A phenylalanine on a β-strand, flanked by valines, a leucine and a cysteine, is the most distinctive residue of this site on the DUF2147 domain-containing protein from Sphingomonadales. The binder is a 92-residue minibinder.

Target sequence: MKLSRTAILAASAAMAALTLGSPASAAPASITGAWKTDDGKSVIQFYKCGQSMCGKISQFLVPEPAGGARDTENPDKAKRDRKLLGMRIFWNLSADGSRFEGKGYSPEDGRYFDAEVWRDGSELKVKGCVLVFCRTAKFTKA

Starting binder: MEETLRKLAELAKKNGAEFFIKNEKNPEGYIVLAEIRYKGWIIELLFDEEEDSYSMAVSKVGKENEEYEAPAKEEQIPNVFEKGFKFVEILQ

Co-folded model of the target and the binder:
Amino acid sequence: MKLSRTAILAASAAMAALTLGSPASAAPASITGAWKTDDGKSVIQFYKCGQSMCGKISQFLVPEPAGGARDTENPDKAKRDRKLLGMRIFWNLSADGSRFEGKGYSPEDGRYFDAEVWRDGSELKVKGCVLVFCRTAKFTKA
Amino acid sequence: MEETLRKLAELAKKNGAEFFIKNEKNPEGYIVLAEIRYKGWIIELLFDEEEDSYSMAVSKVGKENEEYEAPAKEEQIPNVFEKGFKFVEILQ
């Protein structure tokens, strides 16, 4: 009495496992959308602006002065009557590795700074630098 | 590090700042090696034992939770420290 043992090694179409994915170009995770600042006082909207990303103050979460908050601390006297609501405070944010790098402005301090913006899980990290000194803030989905 | 601290003391004196040598761990776990007080700001030399690395931290008295930092190799510490005085002047 014969026992046939057939060990059929099926070389399956899972030969697709031999096709390692092509290296993907690294691009930063999207930063678009509405983000609450770490002090909880405003919402920043990041959006595409030409070849770059920009950010504007889209909402205040605390009461504004009568007539609306203004750019009173700006070093340029001619700009001090600009309304803060809708103001572009991040610009020229270009992809660089895992981060967007560009420029920022703090109306509270009346200061321009170098900016880096990137996703870190569910948070948005916003790093501002003056000279070699930097501080990183955490923004949350609005 | 002794020569680096001597250079920092000289830079602090040149700028009219107070300089303190320290050796204490802060709440974040860094070792504070030196502290400068300048125009209502605090500039600290920090050492990270785990990363074997130095940095300088700058904060305004009363707003220490809004700290700025710059990494520095040991040989670069005096240069970064000089920039700390400029940083304070910019943010006055």
């Amino acid at each position: 009495m014969k026992l046939s043992r057939t060990a059929i090694l099926a070389a399956s179409a899972a030969m697709a496992a031999l096709t390692l994915g092509s290296p993907a170009s690294a691009a930063p995770a999207s930063i678009t959308g509405a983000w609450k600042t770490d002090d909880g006082k405003s919402v920043i909207q990041f959006y595409k602006c030409g070849q770059s990303m920009c950010g504007k103050i889209s909402q205040f979460l605390v009461p504004e002065p009568a007539g609306g908050a203004r750019d009173t601390e700006n070093p340029d006297k001619a700009k001090r009557d600009r309304k803060l609501l809708g103001m572009r405070i991040f610009w020229n944010l270009s992809a660089d590795g895992s981060r967007f790098e560009g420029k920022g402005y703090s109306p509270e301090d009346g200061r321009y700074f170098d900016a880096e913006v990137w996703r870190d899980g569910s948070e948005l990290k916003v790093k501002g630098c003056v000279l070699v000194f930097c501080r990183t803030a955490k923004f949350t989905k609005a | 590090m002794e020569e680096t601290l001597r250079k920092l003391a000289e830079l602090a004196k040149k700028n009219g700042a107070e300089f303190f040598i320290k050796n204490e761990k802060n709440p974040e776990g860094y070792i504070v090696l030196a502290e400068i007080r300048y125009k209502g700001w605090i500039i600290e030399l920090l050492f990270d034992e785990e990363e074997d690395s130095y940095s300088m931290a700058v904060s305004k008295v009363g707003k220490e939770n809004e700290e700025y930092e710059a990494p520095a190799k040991e040989e670069q510490i005096p240069n970064v420290f000089e920039k700390g005085f400029k940083f304070v002047e910019i943010l006055q």

All structures and outcomes here are computed predictions, untested at the bench.

At the start, target F133 is surrounded by binder V58 on strand 5, Y68 and A70 on strand 6, and V80 and F87 on helix 2. Binder E69 pairs backbone to backbone with target C134, while helix 2 also meets target V130, L131, V132 and R111. Each variant is built on and compared with the baseline, meaning the best design so far.

Y68→A removes the strand 6 ring that lies against target F133, C134 and R135. This is expected to reduce affinity sharply. The binder can no longer be placed reliably, which suggests that, with these neighbours, it depends on the ring's packing.

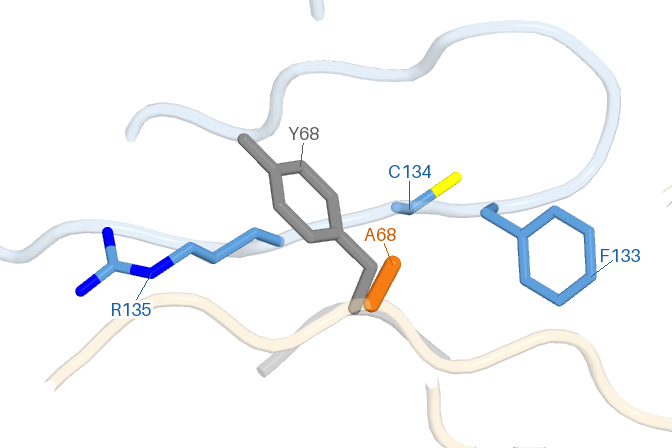
Binder Y68→A overlaid on the earlier pose near target F133, C134 and R135, with the old side chain gray, the new one orange and target residues blue. Each close-up shows one of several predicted models, with close polar atoms joined by dashes; some don't hold up in repeat predictions, and the text doesn't count them.

E67→A trims a binder loop residue that only grazes target C134 and R135. It is expected to enhance affinity and becomes the baseline. Alanine keeps those light contacts and brushes target L3, too small a difference to explain the gain.

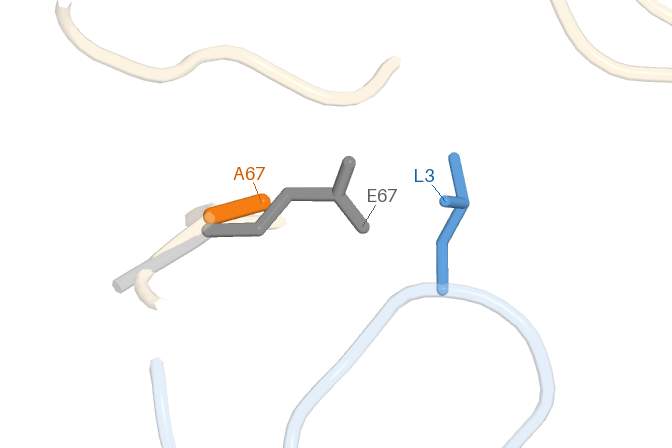
Binder E67→A near target L3, with the old binder overlaid on the new pose.

The next variant pairs E28→D, in a loop touching target K2, with A70→V, which faces target V132 and F133. Predicted affinity falls steeply, and no dependable binding arrangement emerges. A branched valine may crowd the paired strands, though the two mutations are not tested separately.

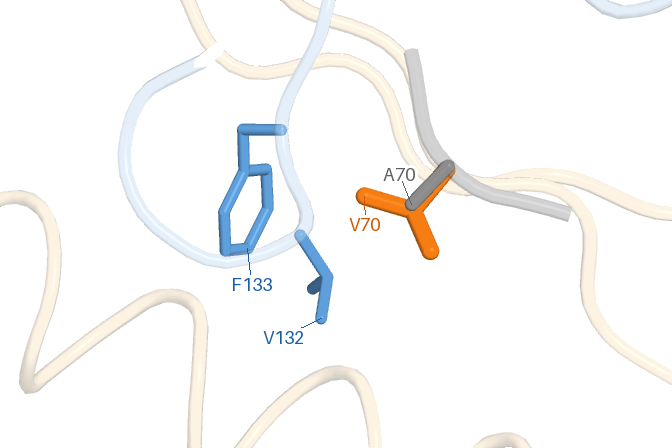
Binder A70→V beside target V132 and F133.

E28→L changes that same neighbour of target K2, along with Y30→R on strand 3, where tyrosine skims target L3. Affinity is expected to stay about the same, so neither is kept. Neither new residue holds a consistent target contact, suggesting that this edge contributes little.

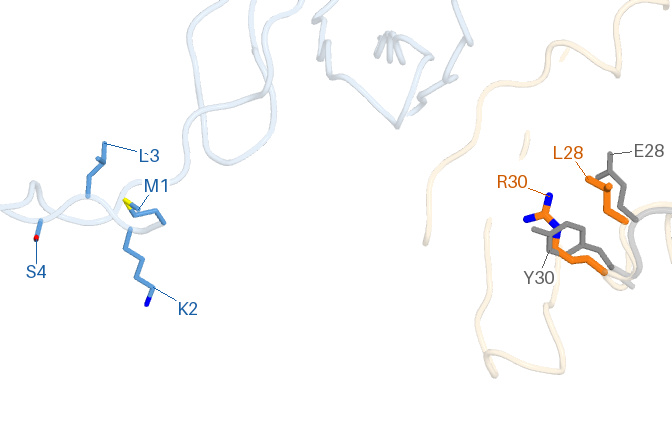
Binder E28→L and Y30→R near target M1, K2, L3 and S4.

Y68→W enlarges the ring over target F133, C134 and R135. The modelled affinity hardly moves, and tyrosine stays. Tryptophan additionally reaches target C129 and V130, and binder L91 gains a backbone hydrogen bond to target R111, so a broader footprint need not mean a better design.

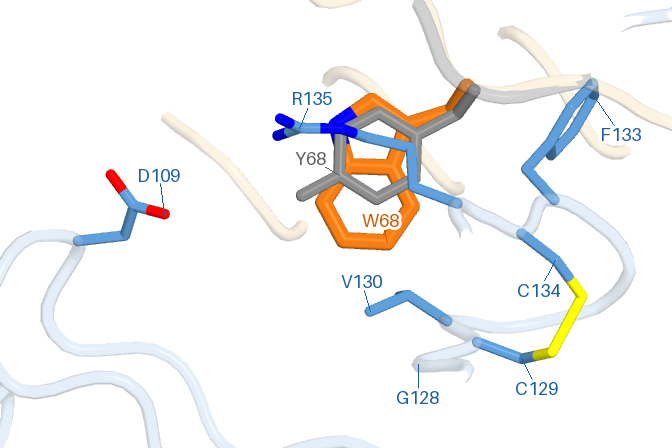
Binder Y68→W with target C129, V130, F133, C134 and R135.

On helix 2, L91→M replaces a leucine in glancing contact with target R111 and V130. The mutation is expected to enhance affinity and joins A67 in the baseline. Methionine rests against R111, and binder Q92 regains the backbone hydrogen bond to R111 seen at the start. A flexible, unbranched chain may fit better along the arginine.

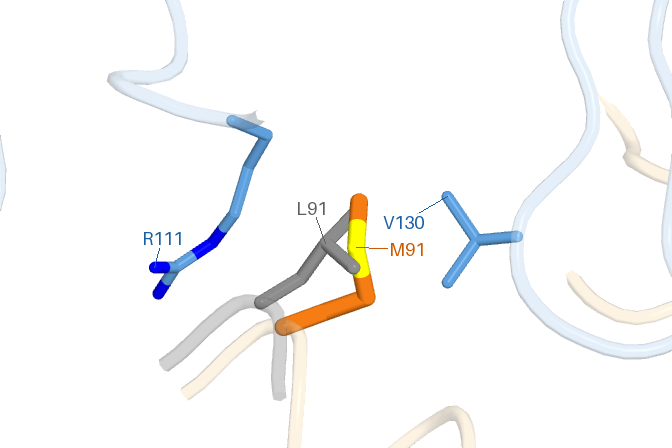
Binder L91→M beside target R111 and V130.

K86→L removes a charge from helix 2 where it leans on target L131. Little change in affinity is expected, and the baseline stands. Leucine makes the same contact, which lysine's hydrocarbon stem probably serves well enough.

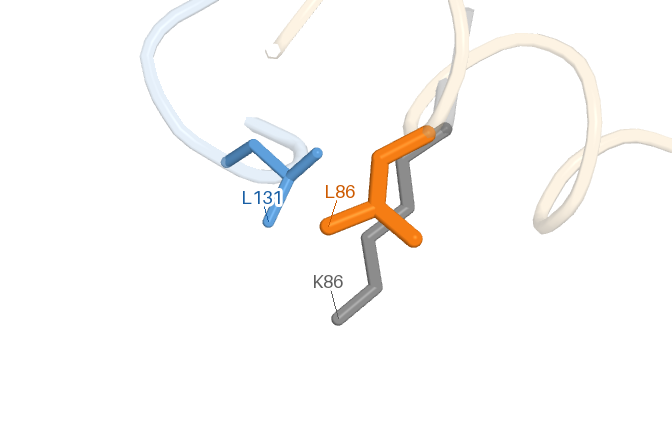
Binder K86→L beside target L131.

Y68→F takes the hydroxyl off the ring covering target F133, C134 and R135. Predicted affinity is essentially unchanged, so it is not adopted. The same contacts remain, implying that the ring matters more than its hydroxyl.

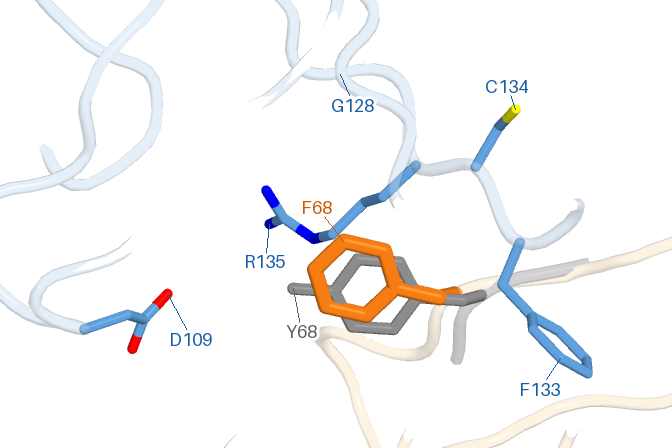
Binder Y68→F with target D109, G128, F133, C134 and R135.

M56→E alters a strand 5 residue at the fringe of target F133. With it comes I90→W on helix 2, where isoleucine contacts target V130 and L131 and makes a backbone hydrogen bond to R111. Together they are expected to reduce affinity. E56 now presses on F133, W90 retains only V130, and binder V80 loses F133. Either a partly buried charge or an oversized ring could be responsible.

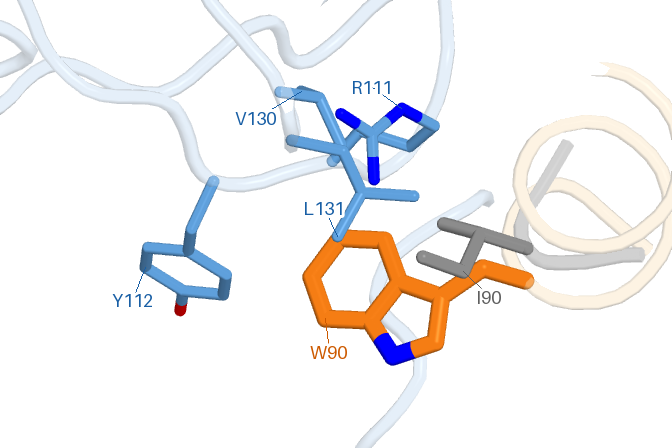
Binder I90→W among target R111, Y112, V130 and L131.

F87→W expands the helix 2 ring that meets target V130 and F133. A large loss of affinity is predicted. Tryptophan keeps both partners, but the binder shifts, bringing its M91 against V130. The indole probably cannot fit without disturbing the surrounding packing.

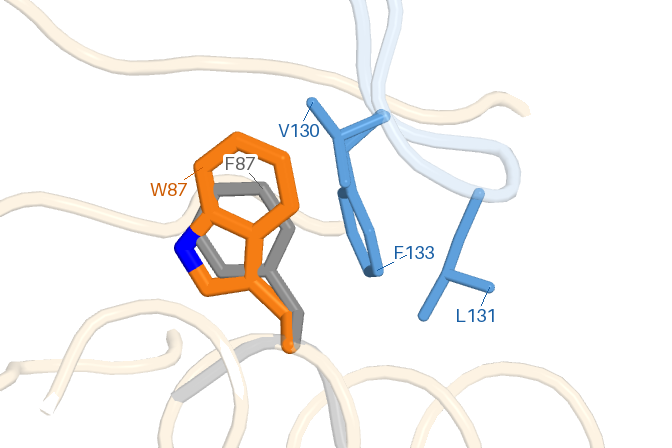
Binder F87→W near target V130, L131 and F133, with the old binder overlaid on the new pose.

A67→I and A70→W add bulk, respectively, at the loop position grazing target C134 and R135 and the strand position facing target V132 and F133. The pair is expected to reduce affinity greatly, and the binder finds no convincing placement. Both variants that enlarge A70 fare badly, pointing to limited room there, although each carries another mutation.

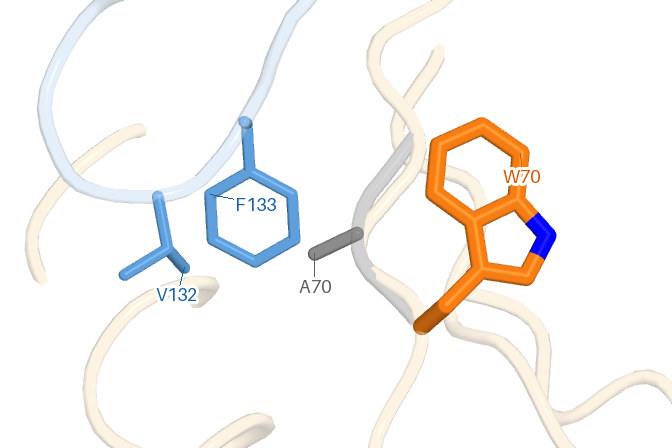
Binder A70→W overlaid on the earlier pose beside target V132 and F133.

M56→V, at the margin of target F133, is combined with Y68→A, which removes the ring over target F133, C134 and R135. This variant is expected to enhance affinity, and both mutations enter the baseline. The binder settles differently: V56 meets F133, and A68 touches F133 and C134. Binder K83 gains F133 and M91 gains target V130, while Q92 loses its hydrogen bond to target R111.

Y68→A alone is very damaging in the starting design, so context matters. Valine, which suits strands, may let the smaller surface seat snugly, but this background also includes A67 and M91, and M56→V is never tested alone.

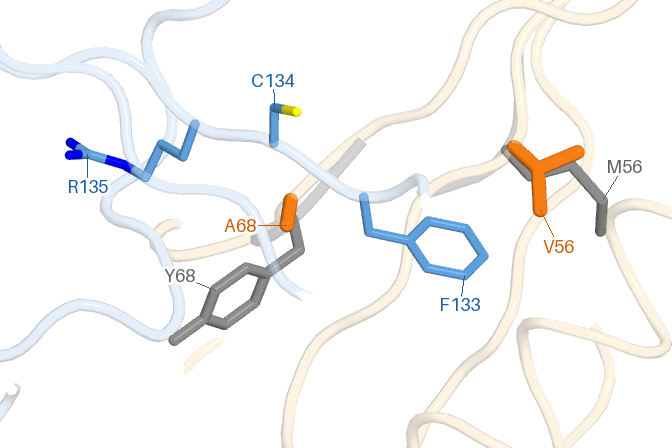
Binder Y68→A and M56→V near target F133, C134 and R135, with the old binder overlaid on the new pose.

E66→K reverses a loop charge that lightly touches target R135. Expected affinity is about level, and glutamate stays. Lysine forms a salt bridge with target E108 as the binder shifts, but an exposed ion pair may barely repay the cost of shedding water.

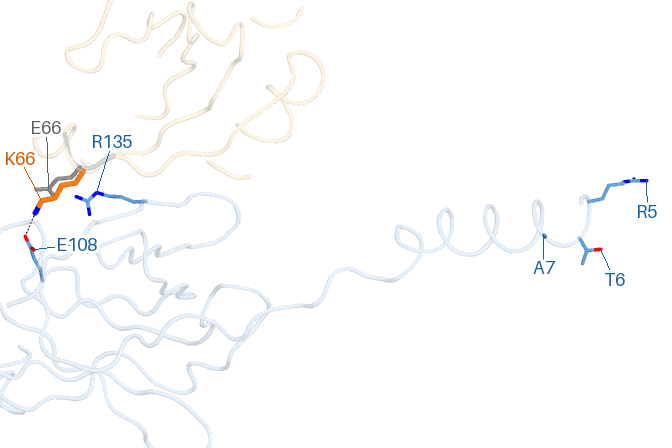
Binder E66→K with target R5, T6, A7, E108 and R135.

N65→Q lengthens a loop residue with no persistent target contact. No appreciable effect on affinity is predicted, leaving the baseline as it is. Glutamine likewise finds no lasting partner.

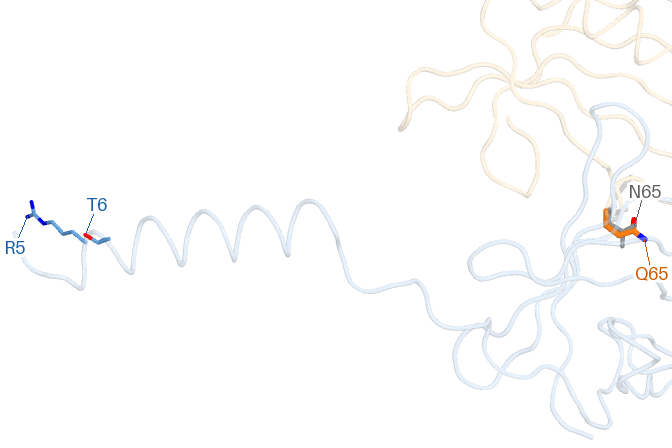
Binder N65→Q near target R5 and T6.

V58→K puts a long, charged side chain where strand 5 touches target F133. It is expected to reduce affinity severely. Lysine still reaches F133, but the binder moves, separating its K83 from F133 and its M91 from target V130. The likely problem is a charge inside a nonpolar pocket.

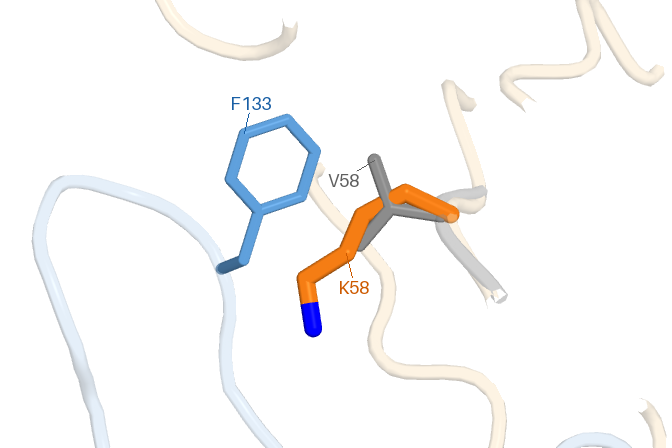
Binder V58→K beside target F133, with the old binder overlaid on the new pose.

Y30→F removes a hydroxyl from strand 3, at a position with no stable target contact in this baseline. Affinity is expected to hold steady, and the mutation is left out. Phenylalanine does not engage the target either.

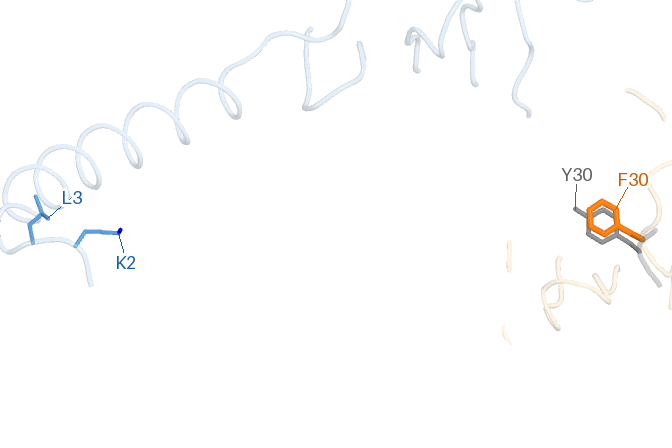
Binder Y30→F near target K2 and L3.

The best design overall carries M56→V, E67→A, Y68→A and L91→M. Its predicted affinity is far better than that of the start, and its interface is modelled with confidence.

Final binder: MEETLRKLAELAKKNGAEFFIKNEKNPEGYIVLAEIRYKGWIIELLFDEEEDSYSVAVSKVGKENEAAEAPAKEEQIPNVFEKGFKFVEIMQ

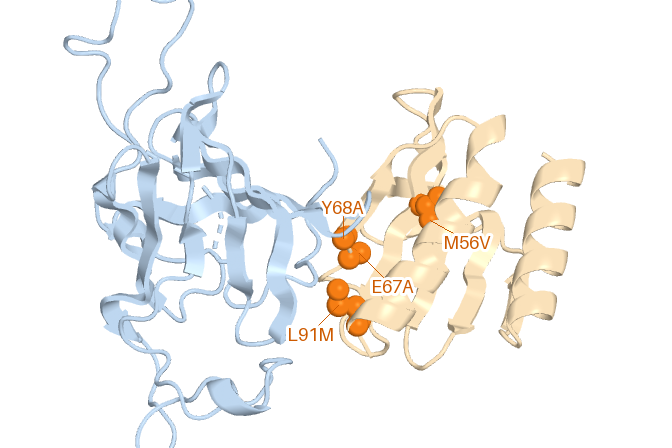
The final complex, with the target pale blue, the binder pale orange and side chains that differ from the start as orange spheres.

For this target, the predictions favor a close-fitting nonpolar pocket around F133, formed by binder V56, V58, A68, A70, V80, F87 and probably the stem of K83, beside the backbone pairing of binder E69 with target C134. Helix 2 extends the interface, with K86 and I90 on target L131 and M91 on target R111 and V130. Binder E28 and K63 add peripheral salt bridges to target R5 and E108, respectively.

On the binder, they favor alanine at 67, methionine at 91, valine at 58, phenylalanine at 87 and probably a small residue at 70. Position 68 accepts tyrosine, phenylalanine or tryptophan alongside M56, while alanine does well there in the design carrying V56, A67 and M91. The things to avoid are charge pointing into the F133 pocket, tryptophan at 87 and, less certainly, extra bulk at 70 or 90.